Designing a minibinder against a DUF4325 domain

How does a small helical protein grip a surface that is part greasy and part polar? The target, a DUF4325 domain-containing protein from Cyclobacteriaceae, presents isoleucine, leucine and tryptophan alongside threonines, a lysine and exposed backbone. A binder must cover the hydrocarbon while giving buried polar groups partners to replace the water they lose.

Target sequence: MIQLTEILGKPIAILHSDGLKVYDAIMEELVTNGTVELNFEGVSTCTTAFLNASLGKVLINSPKSTDLIQILNADNSTLEKIQWVKQNALDQARREAREESLREYLENA

Starting binder, 88 residues: SSILSYSLDEVEEFDEEEEKEFIKEILAFLKENLGDLSTEDLEYILKLIIVALDKFPFYEEEEAKPLDKAYLLVEAQLEKVEAREARR

Structure prediction before any mutation:
């Protein structure tokens, strides 16, 4: 289990750079345990920049990890942001795969 | 003109190009004024930065760095001002 306030040392999850620290922790937990619990207990403020750099980055790089990450103790406002970040990350991953396929097609035509 | 005149609603409504310009305005304003800002002004600027950080979930690292920098500058200055006032 990843407790956000402990990793960040503060009750706020605002900065993109803070999100990158959490990204590293999520990736380590997935390698070690195959699943991860992300605990928002004590987090008073959470931005989409933070969530994008952490959860969003994981899902762009590994969309199948969606079912391996559980969210704990997030309030409804944070859950709505998380859902939006997840949706956008998965849409971005799908768009990037399609652009790569198109680029390869045009190079071989 | 001063970034303190922006409302939170205006920042919320920025499109991507307006936000990029706003980021430049914040950094230029802080470069000129940071040491002279009151606690109230510093706190308001933090609110503006947080709204901007909350708008776009897919900031690339290079796009987010200027906002992170602005936040850290204002936060550090706010801590300085608060420490100075606590000594009184």
């Amino acid at each position: 289990m990843i407790q956000l306030t402990e990793i960040l040392g503060k009750p706020i999850a605002i900065l993109h750079s803070d999100g990158l620290k959490v990204y590293d922790a999520i990736m380590e937990e997935l390698v070690t345990n195959g699943t991860v619990e992300l605990n928002f207990e004590g987090v008073s403020t959470c931005t989409t920049a933070f969530l994008n750099a952490s959860l969003g980055k994981v899902l762009i790089n590994s969309p199948k990890s969606t079912d391996l990450i559980q969210i704990l103790n997030a309030d409804n406002s944070t859950l709505e942001k998380i859902q939006w970040v997840k949706q956008n990350a998965l849409d971005q991953a799908r768009r990037e795969a399609r652009e790569e396929s198109l680029r390869e097609y045009l190079e071989n035509a | 003109s001063s970034i303190l005149s922006y409302s939170l609603d205006e920042v919320e409504e920025f499109d991507e190009e307006e936000e990029k310009e706003f980021i430049k305005e914040i950094l230029a304003f802080l470069k000129e004024n940071l040491g002279d800002l009151s606690t109230e002004d510093l706190e308001y600027i933090l609110k503006l930065i947080i709204v901007a950080l909350d708008k776009f979930p897919f900031y690339e690292e290079e796009e987010a760095k200027p906002l992170d920098k602005a936040y850290l500058l204002v936060e550090a200055q706010l801590e300085k001002v608060e420490a100075r006032e606590a000594r009184r």

All structures and outcomes here are computed, and none comes from a binding measurement. Every change is made in the binder, and each mutant is compared with the parent, the best design so far.

1. Binder loop residue F58 hydrogen-bonds through its backbone to target N52. Is F58W a predicted upgrade over the parent? Result: No, it's a sideways move, and the parent stays. The tryptophan lies against target N52, G56, I60, N88 and A89, but the hydrogen bond is gone, so the two effects may cancel.

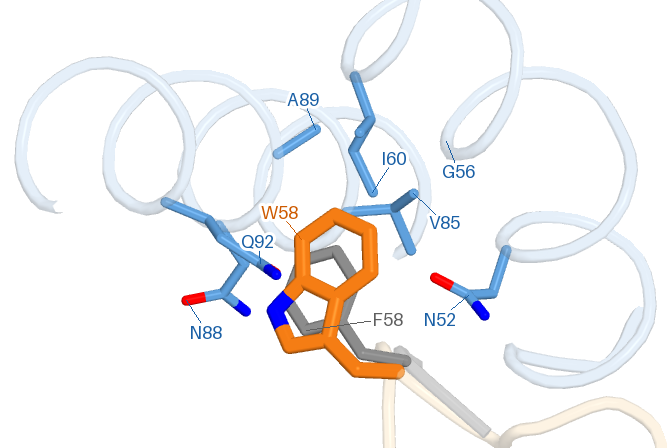
F58W near target N52, I60 and N88, with the old side chain gray, the new one orange and target residues blue. In every panel, a dashed line is a polar contact in that particular model; the text goes by what most predictions agree on, which may be fewer bonds.

2. I50, in the binder's third helix, rests on target I14. Is I50W a gain, a loss or neutral for predicted binding? Result: A large loss. The tryptophan keeps I14 and reaches target T45 and T47, yet its bulk probably crowds a spot suited to a smaller side chain.

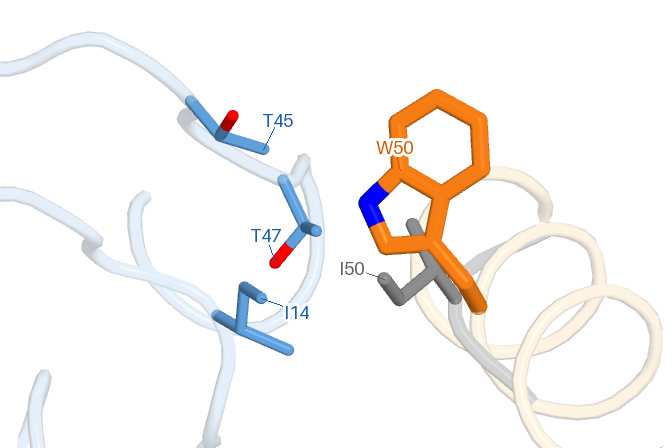
I50W with target I14, T45 and T47.

3. Binder loop residue P57 sits on target W84, and Y71, in the fourth helix, covers target I14 and L15. Do P57L and Y71L together hold the target more firmly in the model? Result: No, less firmly. L57 still meets W84, but L71 retains only L15. Uncovering I14 or losing proline's rigidity could be responsible.

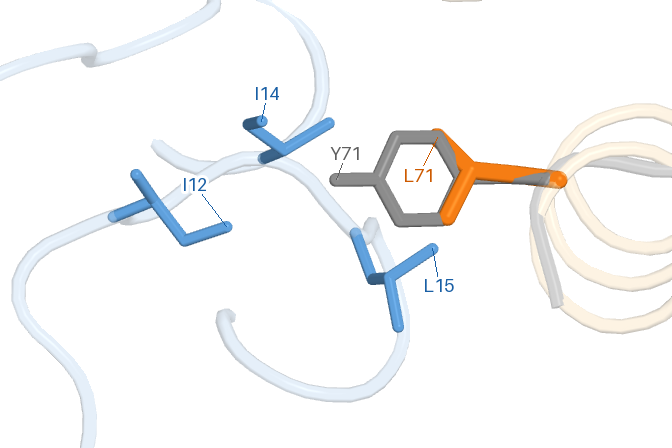
Y71L with target I12, I14 and L15.

4. Binder I50 and Y71 both touch target I14. Is I50R with Y71M a predicted upgrade? Result: No, it's a steep downgrade, with no reliable bound arrangement. A charge beside I14 and the loss of a flat ring could each disrupt this greasy patch.

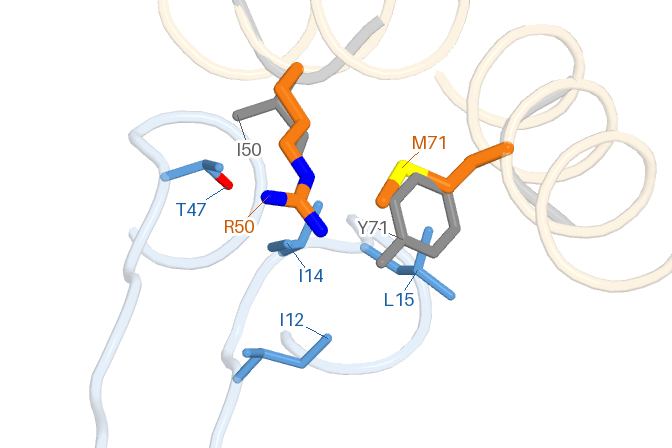
Y71M and I50R with target I12, I14, L15 and T47.

5. Binder Y71 lays its ring across target I14 and L15. How should Y71D alone be labelled for predicted binding: gain, loss or neutral? Result: A large loss, and the binder's placement becomes uncertain. A short, charged aspartate is presumably poor cover for these hydrocarbon side chains.

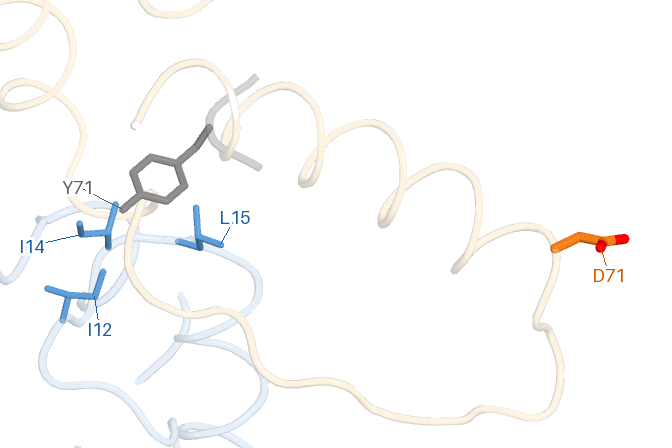
Y71D overlaid on the parent's pose, with target I12, I14 and L15.

6. D54, in the binder's third helix, touches target T47, hydrogen-bonds to the T48 backbone and forms a salt bridge with K81. Binder E61, in the fourth helix, lies against target H16 and L20. Are D54A and E61M expected to tighten the grip? Result: No, they loosen it greatly, and no dependable complex emerges. Losing the D54 network is a plausible cause, though this mutant cannot separate the changes.

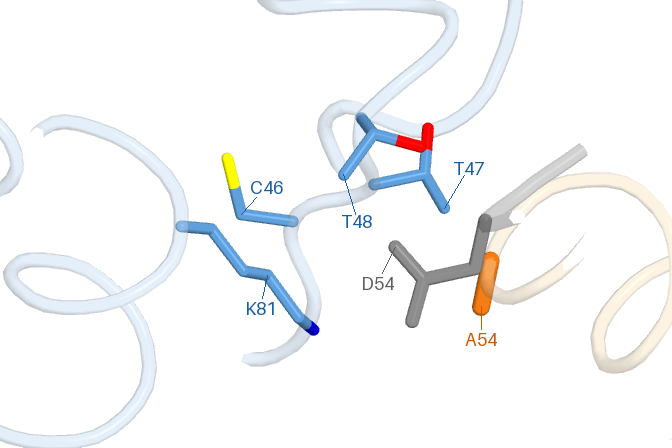
D54A with target C46, T47, T48 and K81.

7. Binder F58 has its backbone bond to target N52. D68, in the fourth helix, touches target L15 and H16 and hydrogen-bonds to the H16 and S17 backbone and the S17 side chain. Is F58M with D68V a computed upgrade? Result: No, it's a severe downgrade, without a trustworthy docking position. Valine cannot replace aspartate's side-chain hydrogen bonds, although F58M may share the blame.

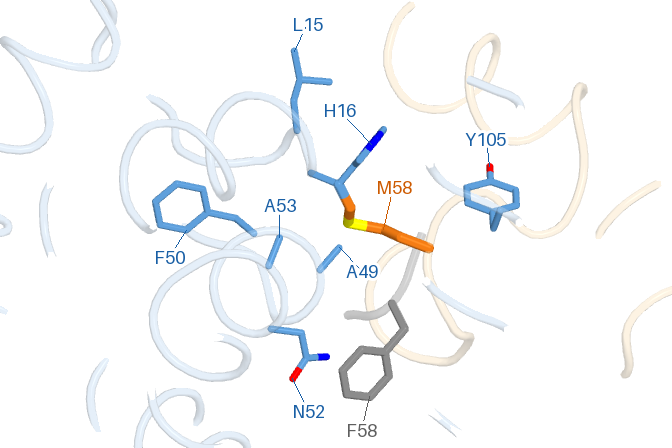
F58M with target H16, A49, F50 and N52.

8. Binder loop residue F56 only grazes target T48. Does F56I count as a predicted gain, loss or neutral change? Result: Neutral, so the parent stays. I56 makes a backbone hydrogen bond to target N52. The phenylalanine ring probably contributes little here.

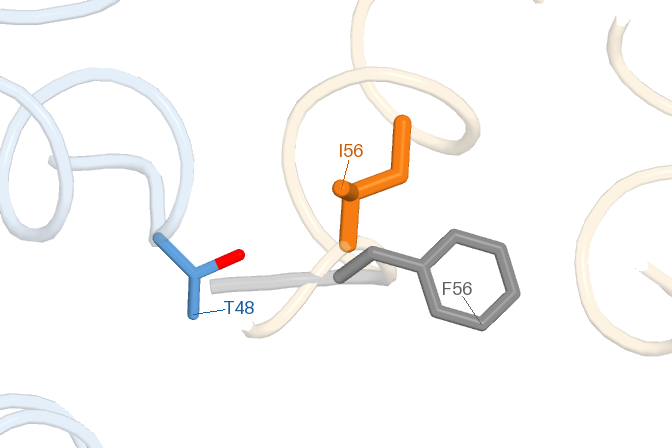
F56I with target T48.

9. L27, in the binder's second helix, has no lasting contact with the target, while L72, in the fourth, touches target L15. Do L27E and L72E give a firmer modelled hold? Result: Yes, firmer, and this mutant becomes the parent. E27 stays off the interface, and E72 still touches L15. The contacts do not explain the gain; glutamate may simply suit water-exposed positions better than leucine.

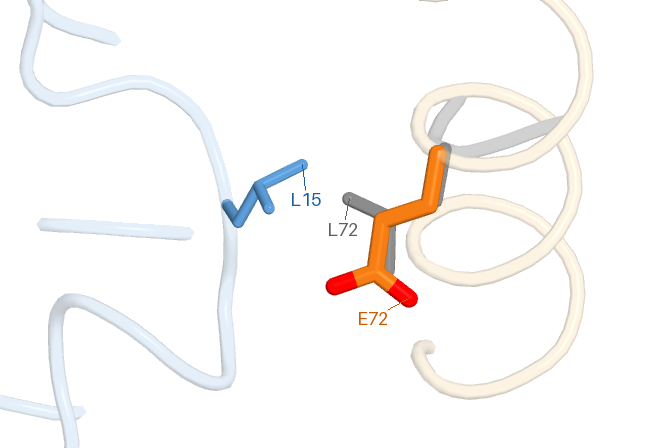
L72E with target L15.

10. A64, in the binder's fourth helix, touches target H16, and binder Y71 covers target I14 and L15. Is A64F with Y71F a predicted upgrade on the new parent? Result: No, it's a downgrade. Both keep their partners, with F64 adding target A49 and F71 adding target I12. Crowding at 64 or the missing hydroxyl at 71 may outweigh the extra contact.

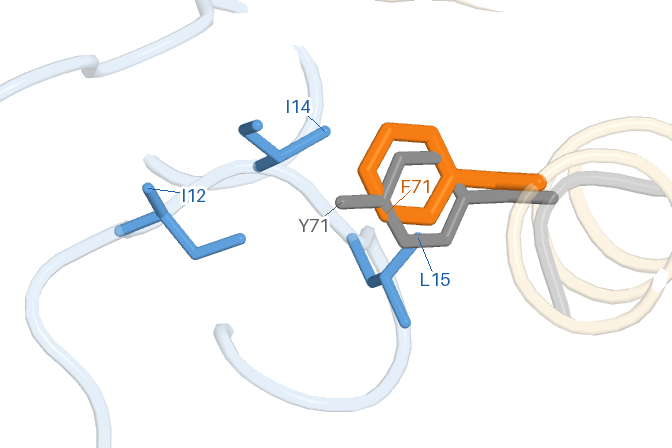
Y71F with target I12, I14 and L15.

11. Binder D54 still engages target T47, T48 and K81. Is D54A by itself a computed gain, a loss or neutral? Result: A large loss, with no convincing bound structure. This isolates the aspartate, whose carboxylate apparently anchors the binder by pairing with both target backbone and lysine.

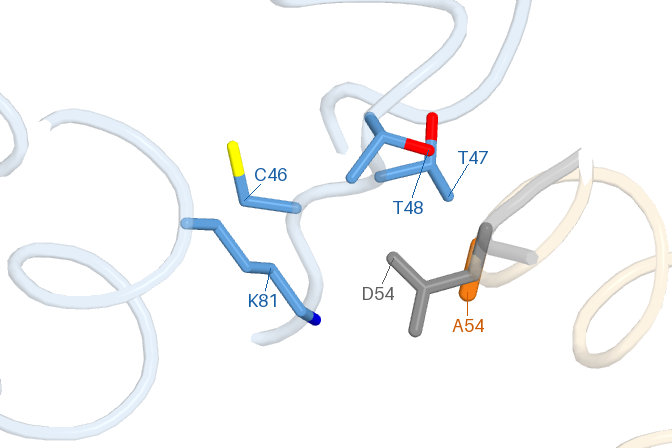
D54A with target C46, T47, T48 and K81.

12. Binder loop residue Y59 brushes target H16 and N52, while Y71 rests on target I14 and L15. Is the target predicted to be held more firmly with Y59A and Y71F? Result: No, less firmly. A59 makes no steady contact, and F71 keeps both partners. Either the lost ring at 59 or the lost hydroxyl at 71 could matter.

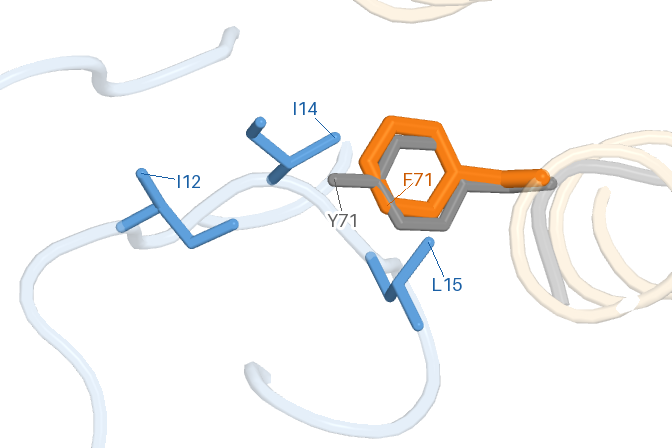
Y71F with target I12, I14 and L15.

13. In this parent, binder F58 only skims target N52, and Y71 covers target I14 and L15. Is F58W with Y71N an expected upgrade? Result: No, it's a major downgrade. W58 touches target A49 and makes a backbone bond to H16, while N71 loses I14. Since F58W was neutral in the earlier parent, the small, polar asparagine is the likelier culprit.

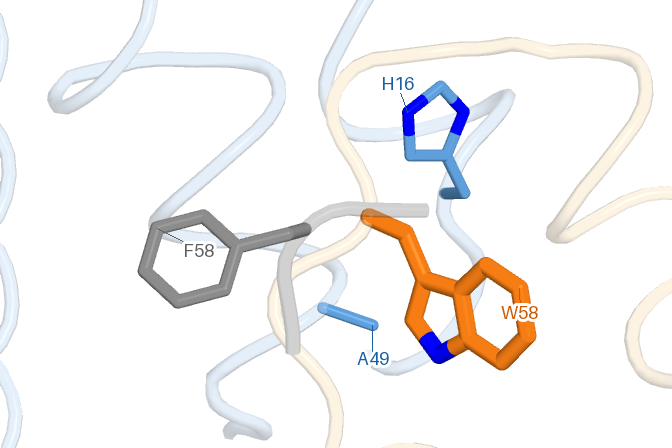
F58W with target H16 and A49, the old binder overlaid on the new pose.

14. Binder F58 makes only glancing contact with target N52. Which label fits F58H for predicted binding: gain, loss or neutral? Result: Gain, and it becomes the parent. H58 lightly touches target N52 and N88, and binder F56 gains a backbone hydrogen bond to target T48. A smaller, more polar ring may suit the asparagines and let the loop settle.

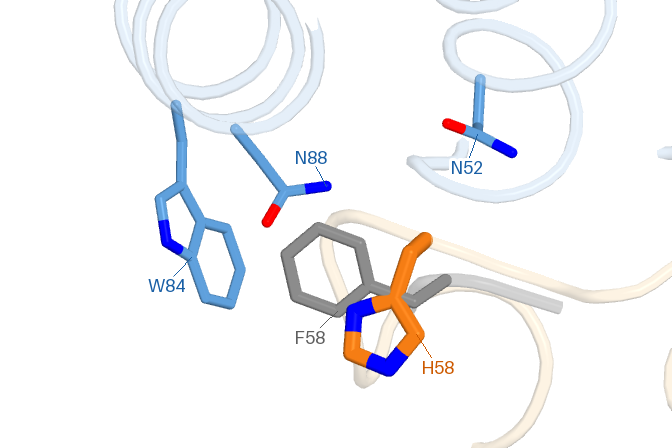
F58H with target N52, W84 and N88.

15. Binder Y71 still lies on target I14 and L15. Does Y71F alone make the modelled hold firmer? Result: No, much less firm. F71 keeps both partners and adds target I12, so the contacts do not explain the drop. The hydroxyl seems to matter, although no hydrogen bond from it to the target is seen.

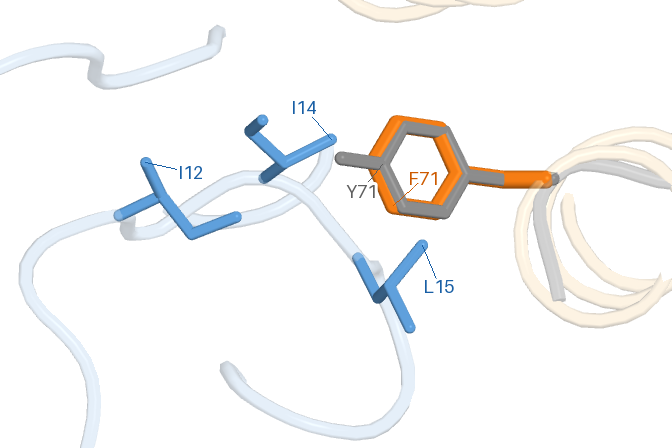
Y71F with target I12, I14 and L15.

16. Binder I50 touches target I14, and binder A64 touches target H16. Is I50T with A64L a predicted upgrade? Result: No, it's a downgrade. Both retain their partners and binder L53 reaches I14, but binder F56 loses its bond to target T48 and P57 leaves target W84. The binder may shift because of the smaller residue at 50, the larger one at 64, or both.

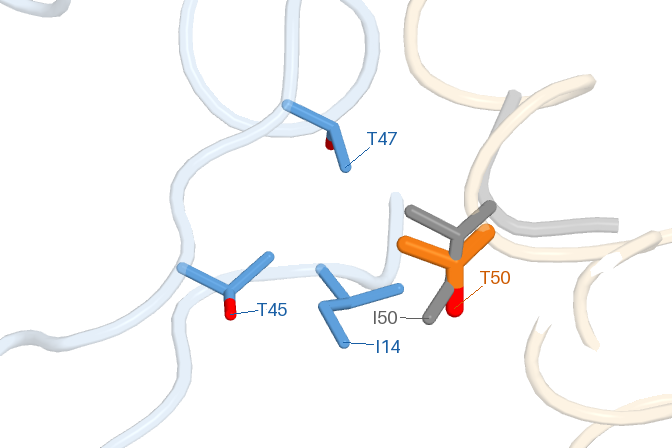
I50T with target I14, T45 and T47.

The best design is mutant 14, which carries L27E, F58H and L72E. It is predicted to bind far better than the start, and its interface is modelled with confidence.

Final binder: SSILSYSLDEVEEFDEEEEKEFIKEIEAFLKENLGDLSTEDLEYILKLIIVALDKFPHYEEEEAKPLDKAYELVEAQLEKVEAREARR

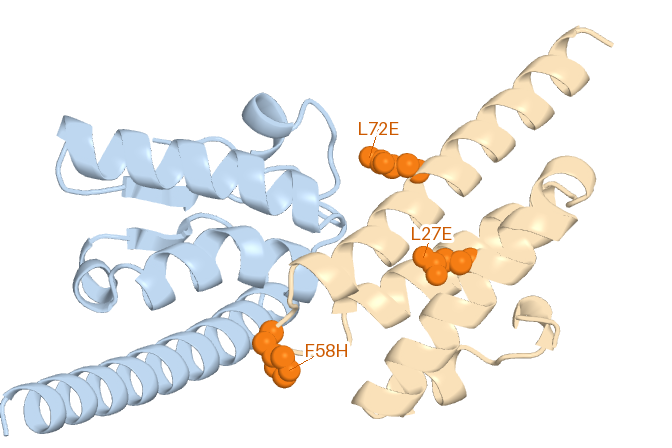
The final complex, with the target pale blue, the binder pale orange and side chains that differ from the start as orange spheres.

What does this target want from a binder? The predictions favor aspartate at binder 54, facing the target's T48 backbone and K81, and tyrosine at binder 71, over target I14 and L15. Every mutant replacing either fares worse, even with phenylalanine at 71. They also favor a medium-sized hydrophobic residue at binder 50, against target I14.

With support only from paired changes, the predictions favor keeping binder D68 bonded to target H16 and S17, a small A64 against H16, and P57 against target W84, V85 and N88. Binder L53, never changed, adds packing and backbone bonds around target T47 to A49. Histidine is preferred at binder 58, and glutamates at 27 and 72 help as a pair. The things to avoid are bulk at 50, removal of the anchoring aspartates, and the assumption that more contact means stronger predicted binding.